Researcher: The target is an archaeal SCP2 domain-containing protein: MIMEDEAERLLMVAVEKFHARVEEDKKLKEAVEGMNKEIRIQFRDDGSWGLTLSCGRLSPPRRAEDEGDITVITDTETLKGILDEELNPIVAYVRGRIKVRGKVEDLLALKALLK

The starting nanobody, numbered sequentially along its chain, is: DVQLVESGGGLVQAGGSLRVSCAASGRTSSTLAMGWFRQAPGKEREFVAAIDLIIGSTYYADSVKGRFTISRDSAKNTVYLQMNSLKPEDTAVYYCAADDAGSLPDLREGKDVDYWGQGTQVTVSS

Modeller: Every structure and binding outcome here is predicted rather than measured.

Researcher: The first step is S30D/G102W/P105W. Binder S30 grazes target G102 and K103, binder G102 makes a backbone hydrogen bond with target V100, and P105 rests on target R95. What happens?

Modeller: Predicted affinity falls, and no reliable binding pose emerges, so the starting design remains the template, the best so far. Tryptophans may crowd the close approach of the two backbones.

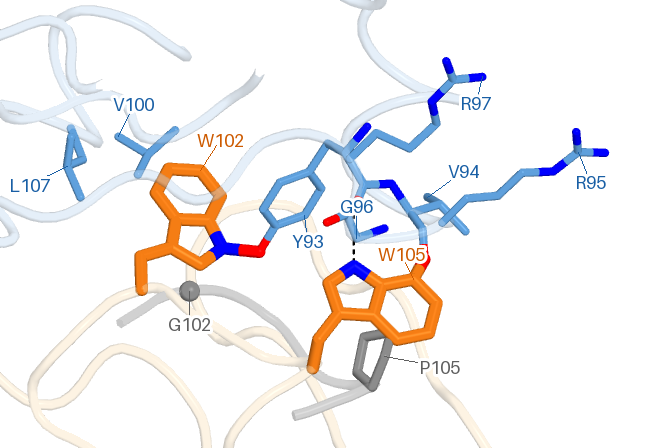
G102W and P105W near target R95 and V100, with old side chains gray, new ones orange and target residues blue. These views use one predicted model apiece and draw its polar contacts as dashes; a bond that most other predictions lack is treated as absent in the text.

Researcher: What about L32F/I54F/I55L? L32 lies against target V100 and L107, I54 against target L107, and I55 against target Y93 and K111.

Modeller: This lowers predicted affinity and leaves the placement uncertain. All three stay hydrophobic, which suggests that shape matters too.

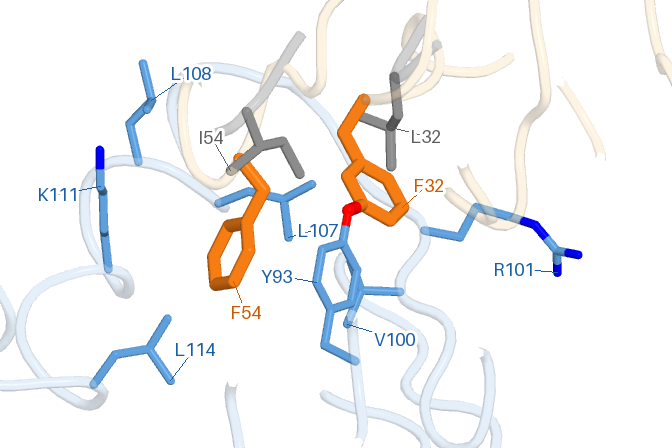
I54F and L32F with target Y93, V100 and L107.

Researcher: I54K/A101Q/D112K changes I54 on target L107, A101 on target K99 and R101, and D112, which forms a salt bridge with target K99.

Modeller: Predicted affinity drops, with no dependable pose. The added lysines plausibly repel a surface already rich in lysine and arginine.

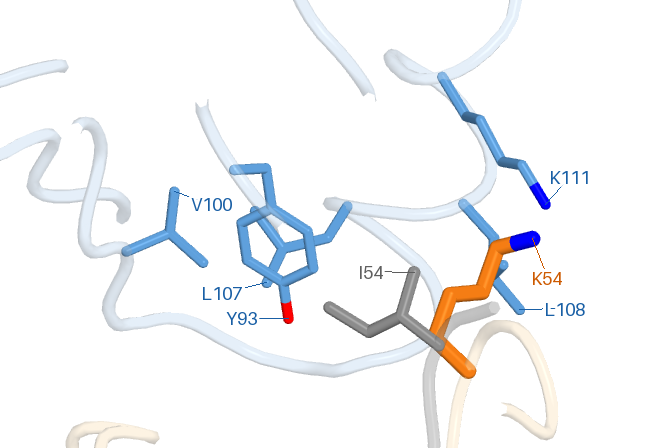
I54K, overlaid on the template's pose, near target L107 and K111.

Researcher: And I54V/I55Y/D112Q, altering the isoleucines on target L107, Y93 and K111 along with that salt bridge?

Modeller: Again predicted affinity falls, and the contacts are unresolved. Reshaped packing or the missing negative charge could be responsible.

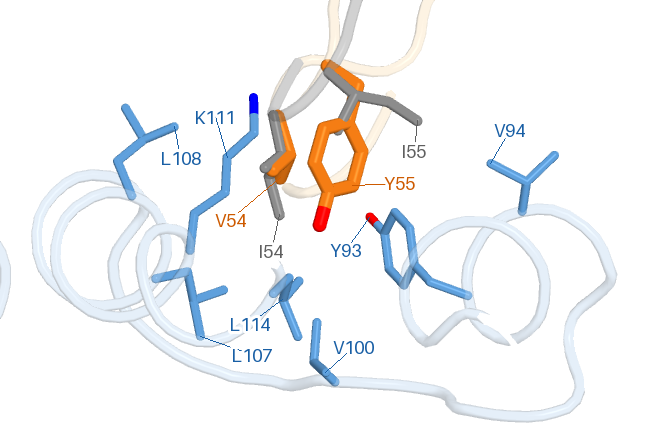
I55Y and I54V, overlaid on the template's pose, beside target Y93, L107 and K111.

Researcher: L32M changes only the leucine touching target V100 and L107.

Modeller: That alone reduces predicted affinity and unsettles the pose. Branched leucine may fit this patch better than flexible methionine.

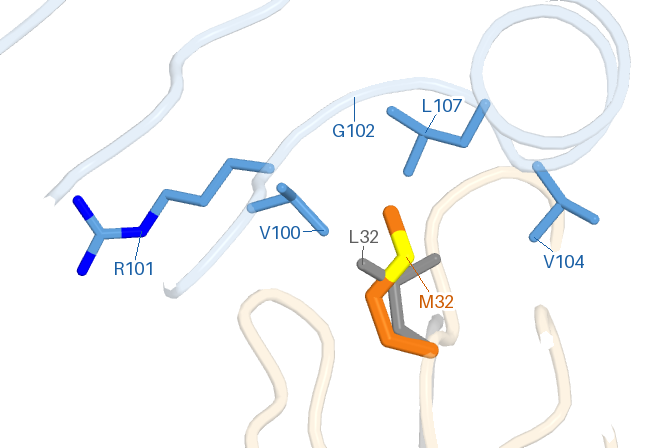
L32M among target V100, V104 and L107.

Researcher: How does S30W/I55E/A101E fare? S30 skims target G102 and K103, I55 meets target Y93 and K111, and A101 meets target K99 and R101.

Modeller: Predicted affinity declines, without a clear pose. Despite the positive charges nearby, glutamate may be a poor replacement where nonpolar side chains pack.

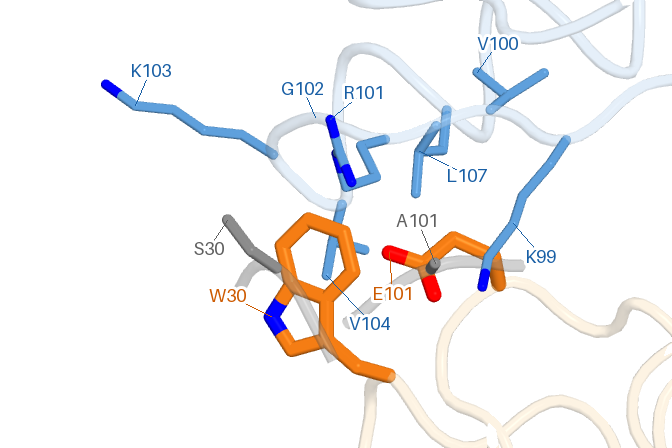
A101E and S30W with target K99, R101 and K103.

Researcher: In G56D/D100T/A101L, G56 has no steady contact, D100 brushes target V100 and R101, and A101 sits against target K99 and R101.

Modeller: Predicted affinity rises, and this becomes the template. T100 hydrogen-bonds to target R101, L101 keeps alanine's partners, and I55 gains contact with target I90, while D56 has no steady partner. The new bond may help, as may leucine covering the hydrocarbon stems of lysine and arginine, but no substitution is isolated.

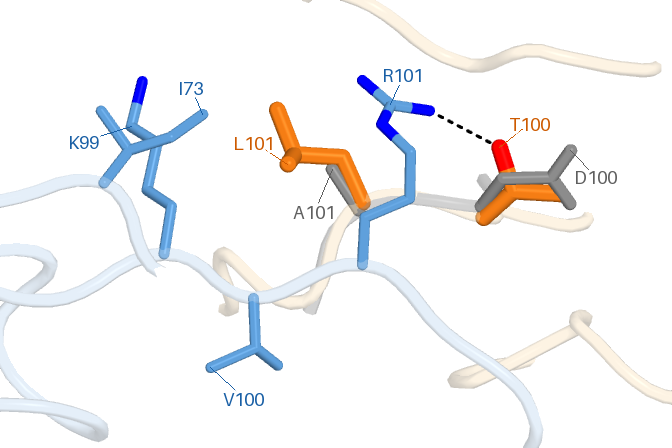
A101L and D100T beside target K99, V100 and R101.

Researcher: Next is T31L/D52V/D106Y. T31 lightly touches target V104, D52 packs against and hydrogen-bonds to target Y93, and D106 forms a salt bridge with target K99.

Modeller: Predicted affinity falls sharply, and the binder cannot be placed with confidence. Valine cannot make that side-chain hydrogen bond, nor tyrosine the salt bridge, so either loss could matter.

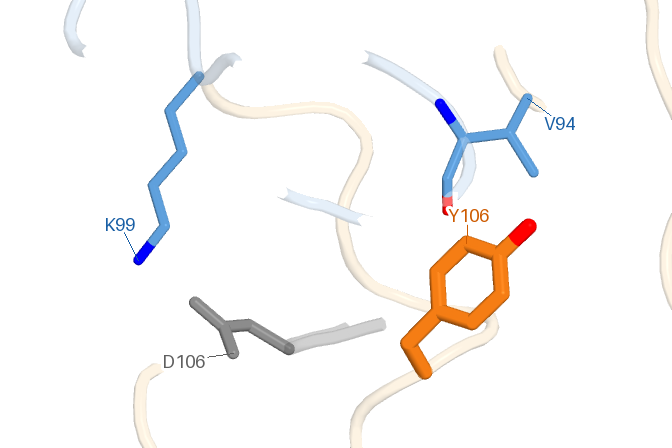
D106Y, overlaid on the template's pose, with target V94 and K99.

Researcher: What of S29R/D52R/L104S? The S29 backbone bonds to that of target V104, D52 engages target Y93, and L104 grazes target V94.

Modeller: There is a large fall in predicted affinity, with no trustworthy pose. Two bulky, positive arginines probably suit this basic surface poorly.

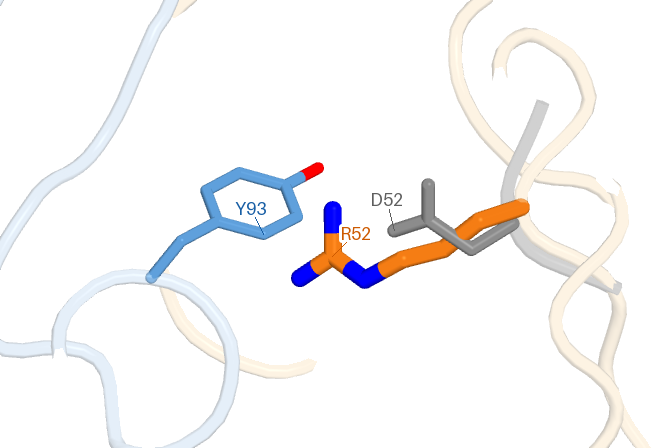
D52R, overlaid on the template's pose, beside target Y93.

Researcher: Y59F/G102L/P105F alters Y59, just touching target V94, the glycine bonded to target V100, and P105, now against target V94, R95 and G96.

Modeller: Predicted affinity drops steeply, and the pose is uncertain. As in the first step, bulk at binder positions 102 and 105 may obstruct backbone pairing, though their effects cannot be separated.

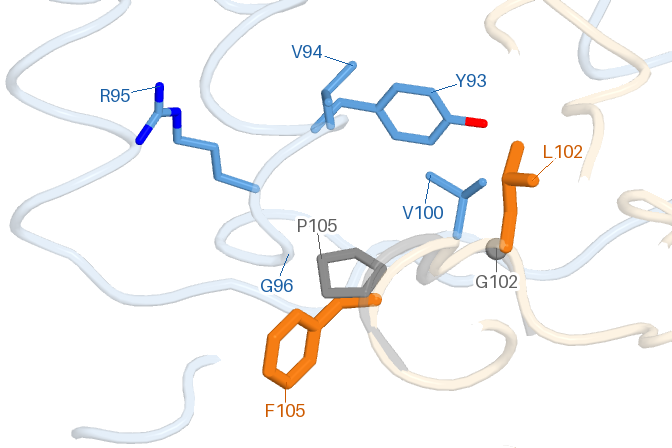
G102L and P105F near target V94, R95, G96 and V100.

Researcher: And L32F by itself? L32 now contacts target V100, V104 and L107.

Modeller: It brings a large loss of predicted affinity and no settled pose. The ring is probably too big or too flat for the space leucine fills.

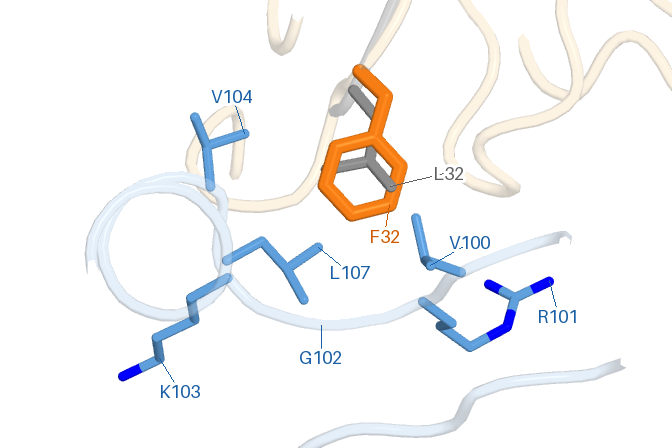
L32F among target V100, V104 and L107.

Researcher: L53F replaces a leucine that only skims target V104 and L108.

Modeller: Predicted affinity rises substantially, and F53 joins the template. It makes just a glancing contact with target L108, so the contacts do not explain the gain.

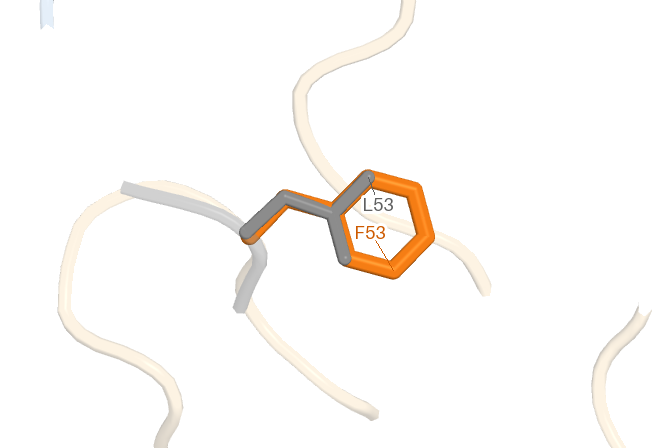
L53F, with no target residue close enough to be drawn.

Researcher: S29N/L32S/T100R changes the serine bonded to the target V104 backbone, the leucine on target V100, V104 and L107, and the threonine bonded to target R101.

Modeller: Predicted affinity falls far below the template's, leaving no reliable contacts to read. Serine at 32 likely gives up hydrophobic packing, and arginine at 100 may repel target R101.

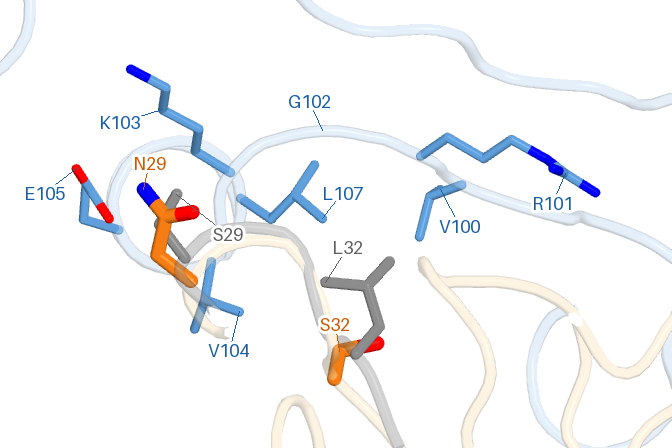
S29N and L32S with target V100, V104 and L107.

Researcher: In T31I/D99T/D106E, T31 brushes target V104, D99 has no steady partner, and D106 pairs with target K99. What follows?

Modeller: A rise in predicted affinity makes this the template. I31 still only brushes target V104, T99 has no steady contact, and E106 keeps the salt bridge, while I54 loses its packing on target L107. Glutamate's longer reach might help, but the contacts offer no clear explanation.

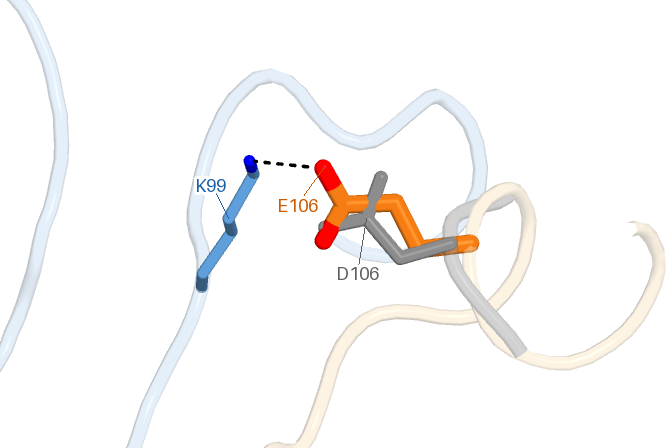
D106E beside target K99.

Researcher: How about L32Y/S103F/E106Y? L32 now touches target V100, R101, V104 and L107, while S103 leans on target K99 and E106 pairs with its charge.

Modeller: Predicted affinity plunges, and no convincing pose remains. Tyrosine at 32 may misfit as phenylalanine seems to, and removing the charge at 106 could add to the cost.

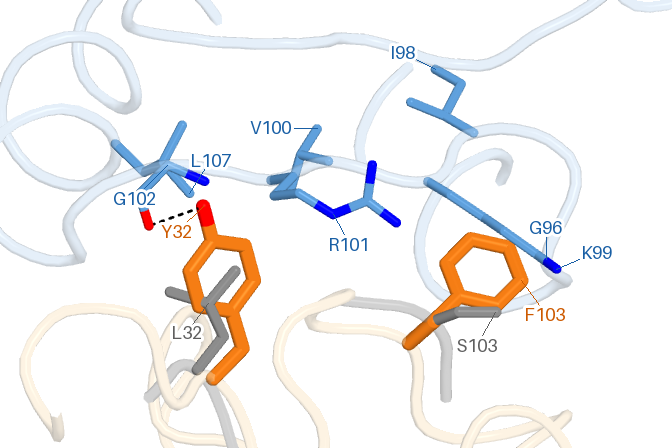
L32Y and S103F near target K99, V100 and L107.

Researcher: Then comes I54Q/Y59H/L101E. I54 rests on target Y93 and has a backbone hydrogen bond to target K111, Y59 grazes target V94, and L101 lies on target K99 and R101.

Modeller: The fall in predicted affinity is large, and the placement is unclear. Polar replacements at 54 and 101 plausibly weaken nonpolar packing.

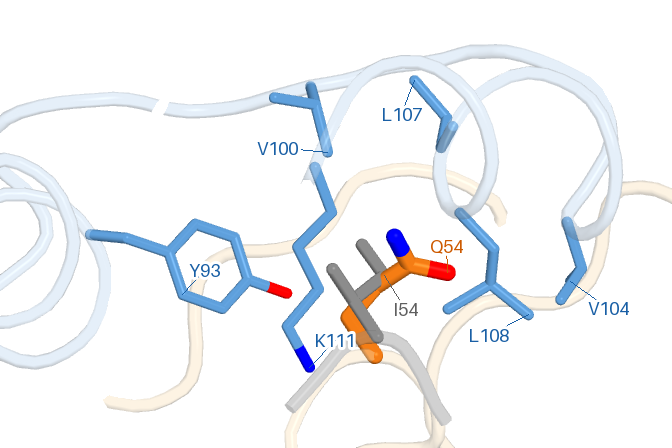
I54Q with target Y93, L107 and K111.

Researcher: What does D52R do alone, replacing the aspartate bonded to target Y93?

Modeller: Predicted affinity falls heavily. R52 hydrogen-bonds to the backbone of target Y93 and V94 and packs against the latter. I54 shifts from target Y93 to V104 and L108, and D112 regains a salt bridge with target K99. These new contacts apparently cannot make up for the earlier arrangement around the tyrosine.

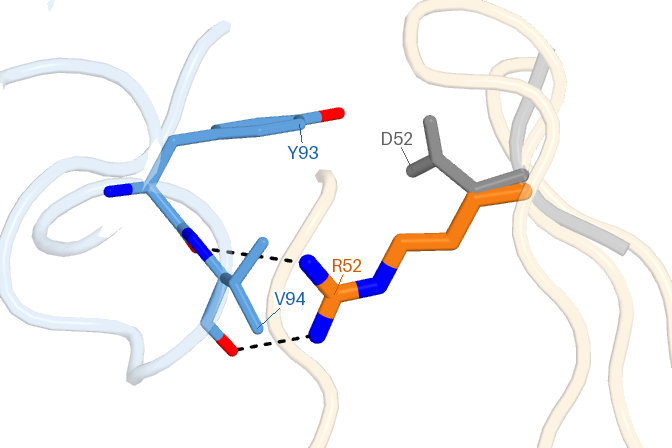
D52R beside target Y93 and V94.

Researcher: Which design is best overall?

Modeller: The one carrying T31I/L53F/G56D/D99T/D100T/A101L/D106E, with a confidently modelled interface and predicted affinity far above the start: DVQLVESGGGLVQAGGSLRVSCAASGRTSSILAMGWFRQAPGKEREFVAAIDFIIDSTYYADSVKGRFTISRDSAKNTVYLQMNSLKPEDTAVYYCAATTLGSLPELREGKDVDYWGQGTQVTVSS

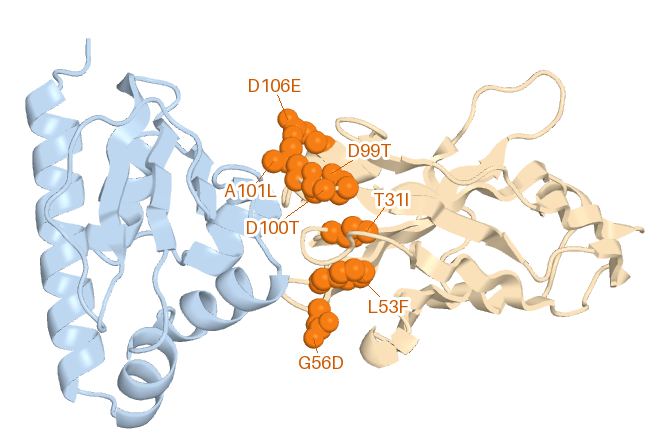
The whole final complex, target pale blue and binder pale orange, with side chains that differ from the start as orange spheres.

Researcher: What does this target want from a binder?

Modeller: The predictions favor backbone hydrogen bonds from binder S29 and G102 to target V104 and V100, surrounded by closely fitted nonpolar side chains. That means leucine at 32 on target V100, V104 and L107, isoleucines at 54 and 55 around target Y93, and L104 and P105 against target V94 and G96. Phenylalanine is favored at 53, for unclear reasons.

They also favor aspartate at 52 for target Y93. Target K99 and R101 are met by an acidic residue at 106, a small serine at 103, a hydrogen-bonding threonine at 100 and leucine at 101, although those preferences come from combined substitutions.

The clearest things to avoid are methionine or phenylalanine at 32 and arginine at 52, each of which lowers predicted affinity alone. More tentatively, the predictions disfavor bulk at 102 and 105, polar replacements at 54, 55 and 101, and added positive charge.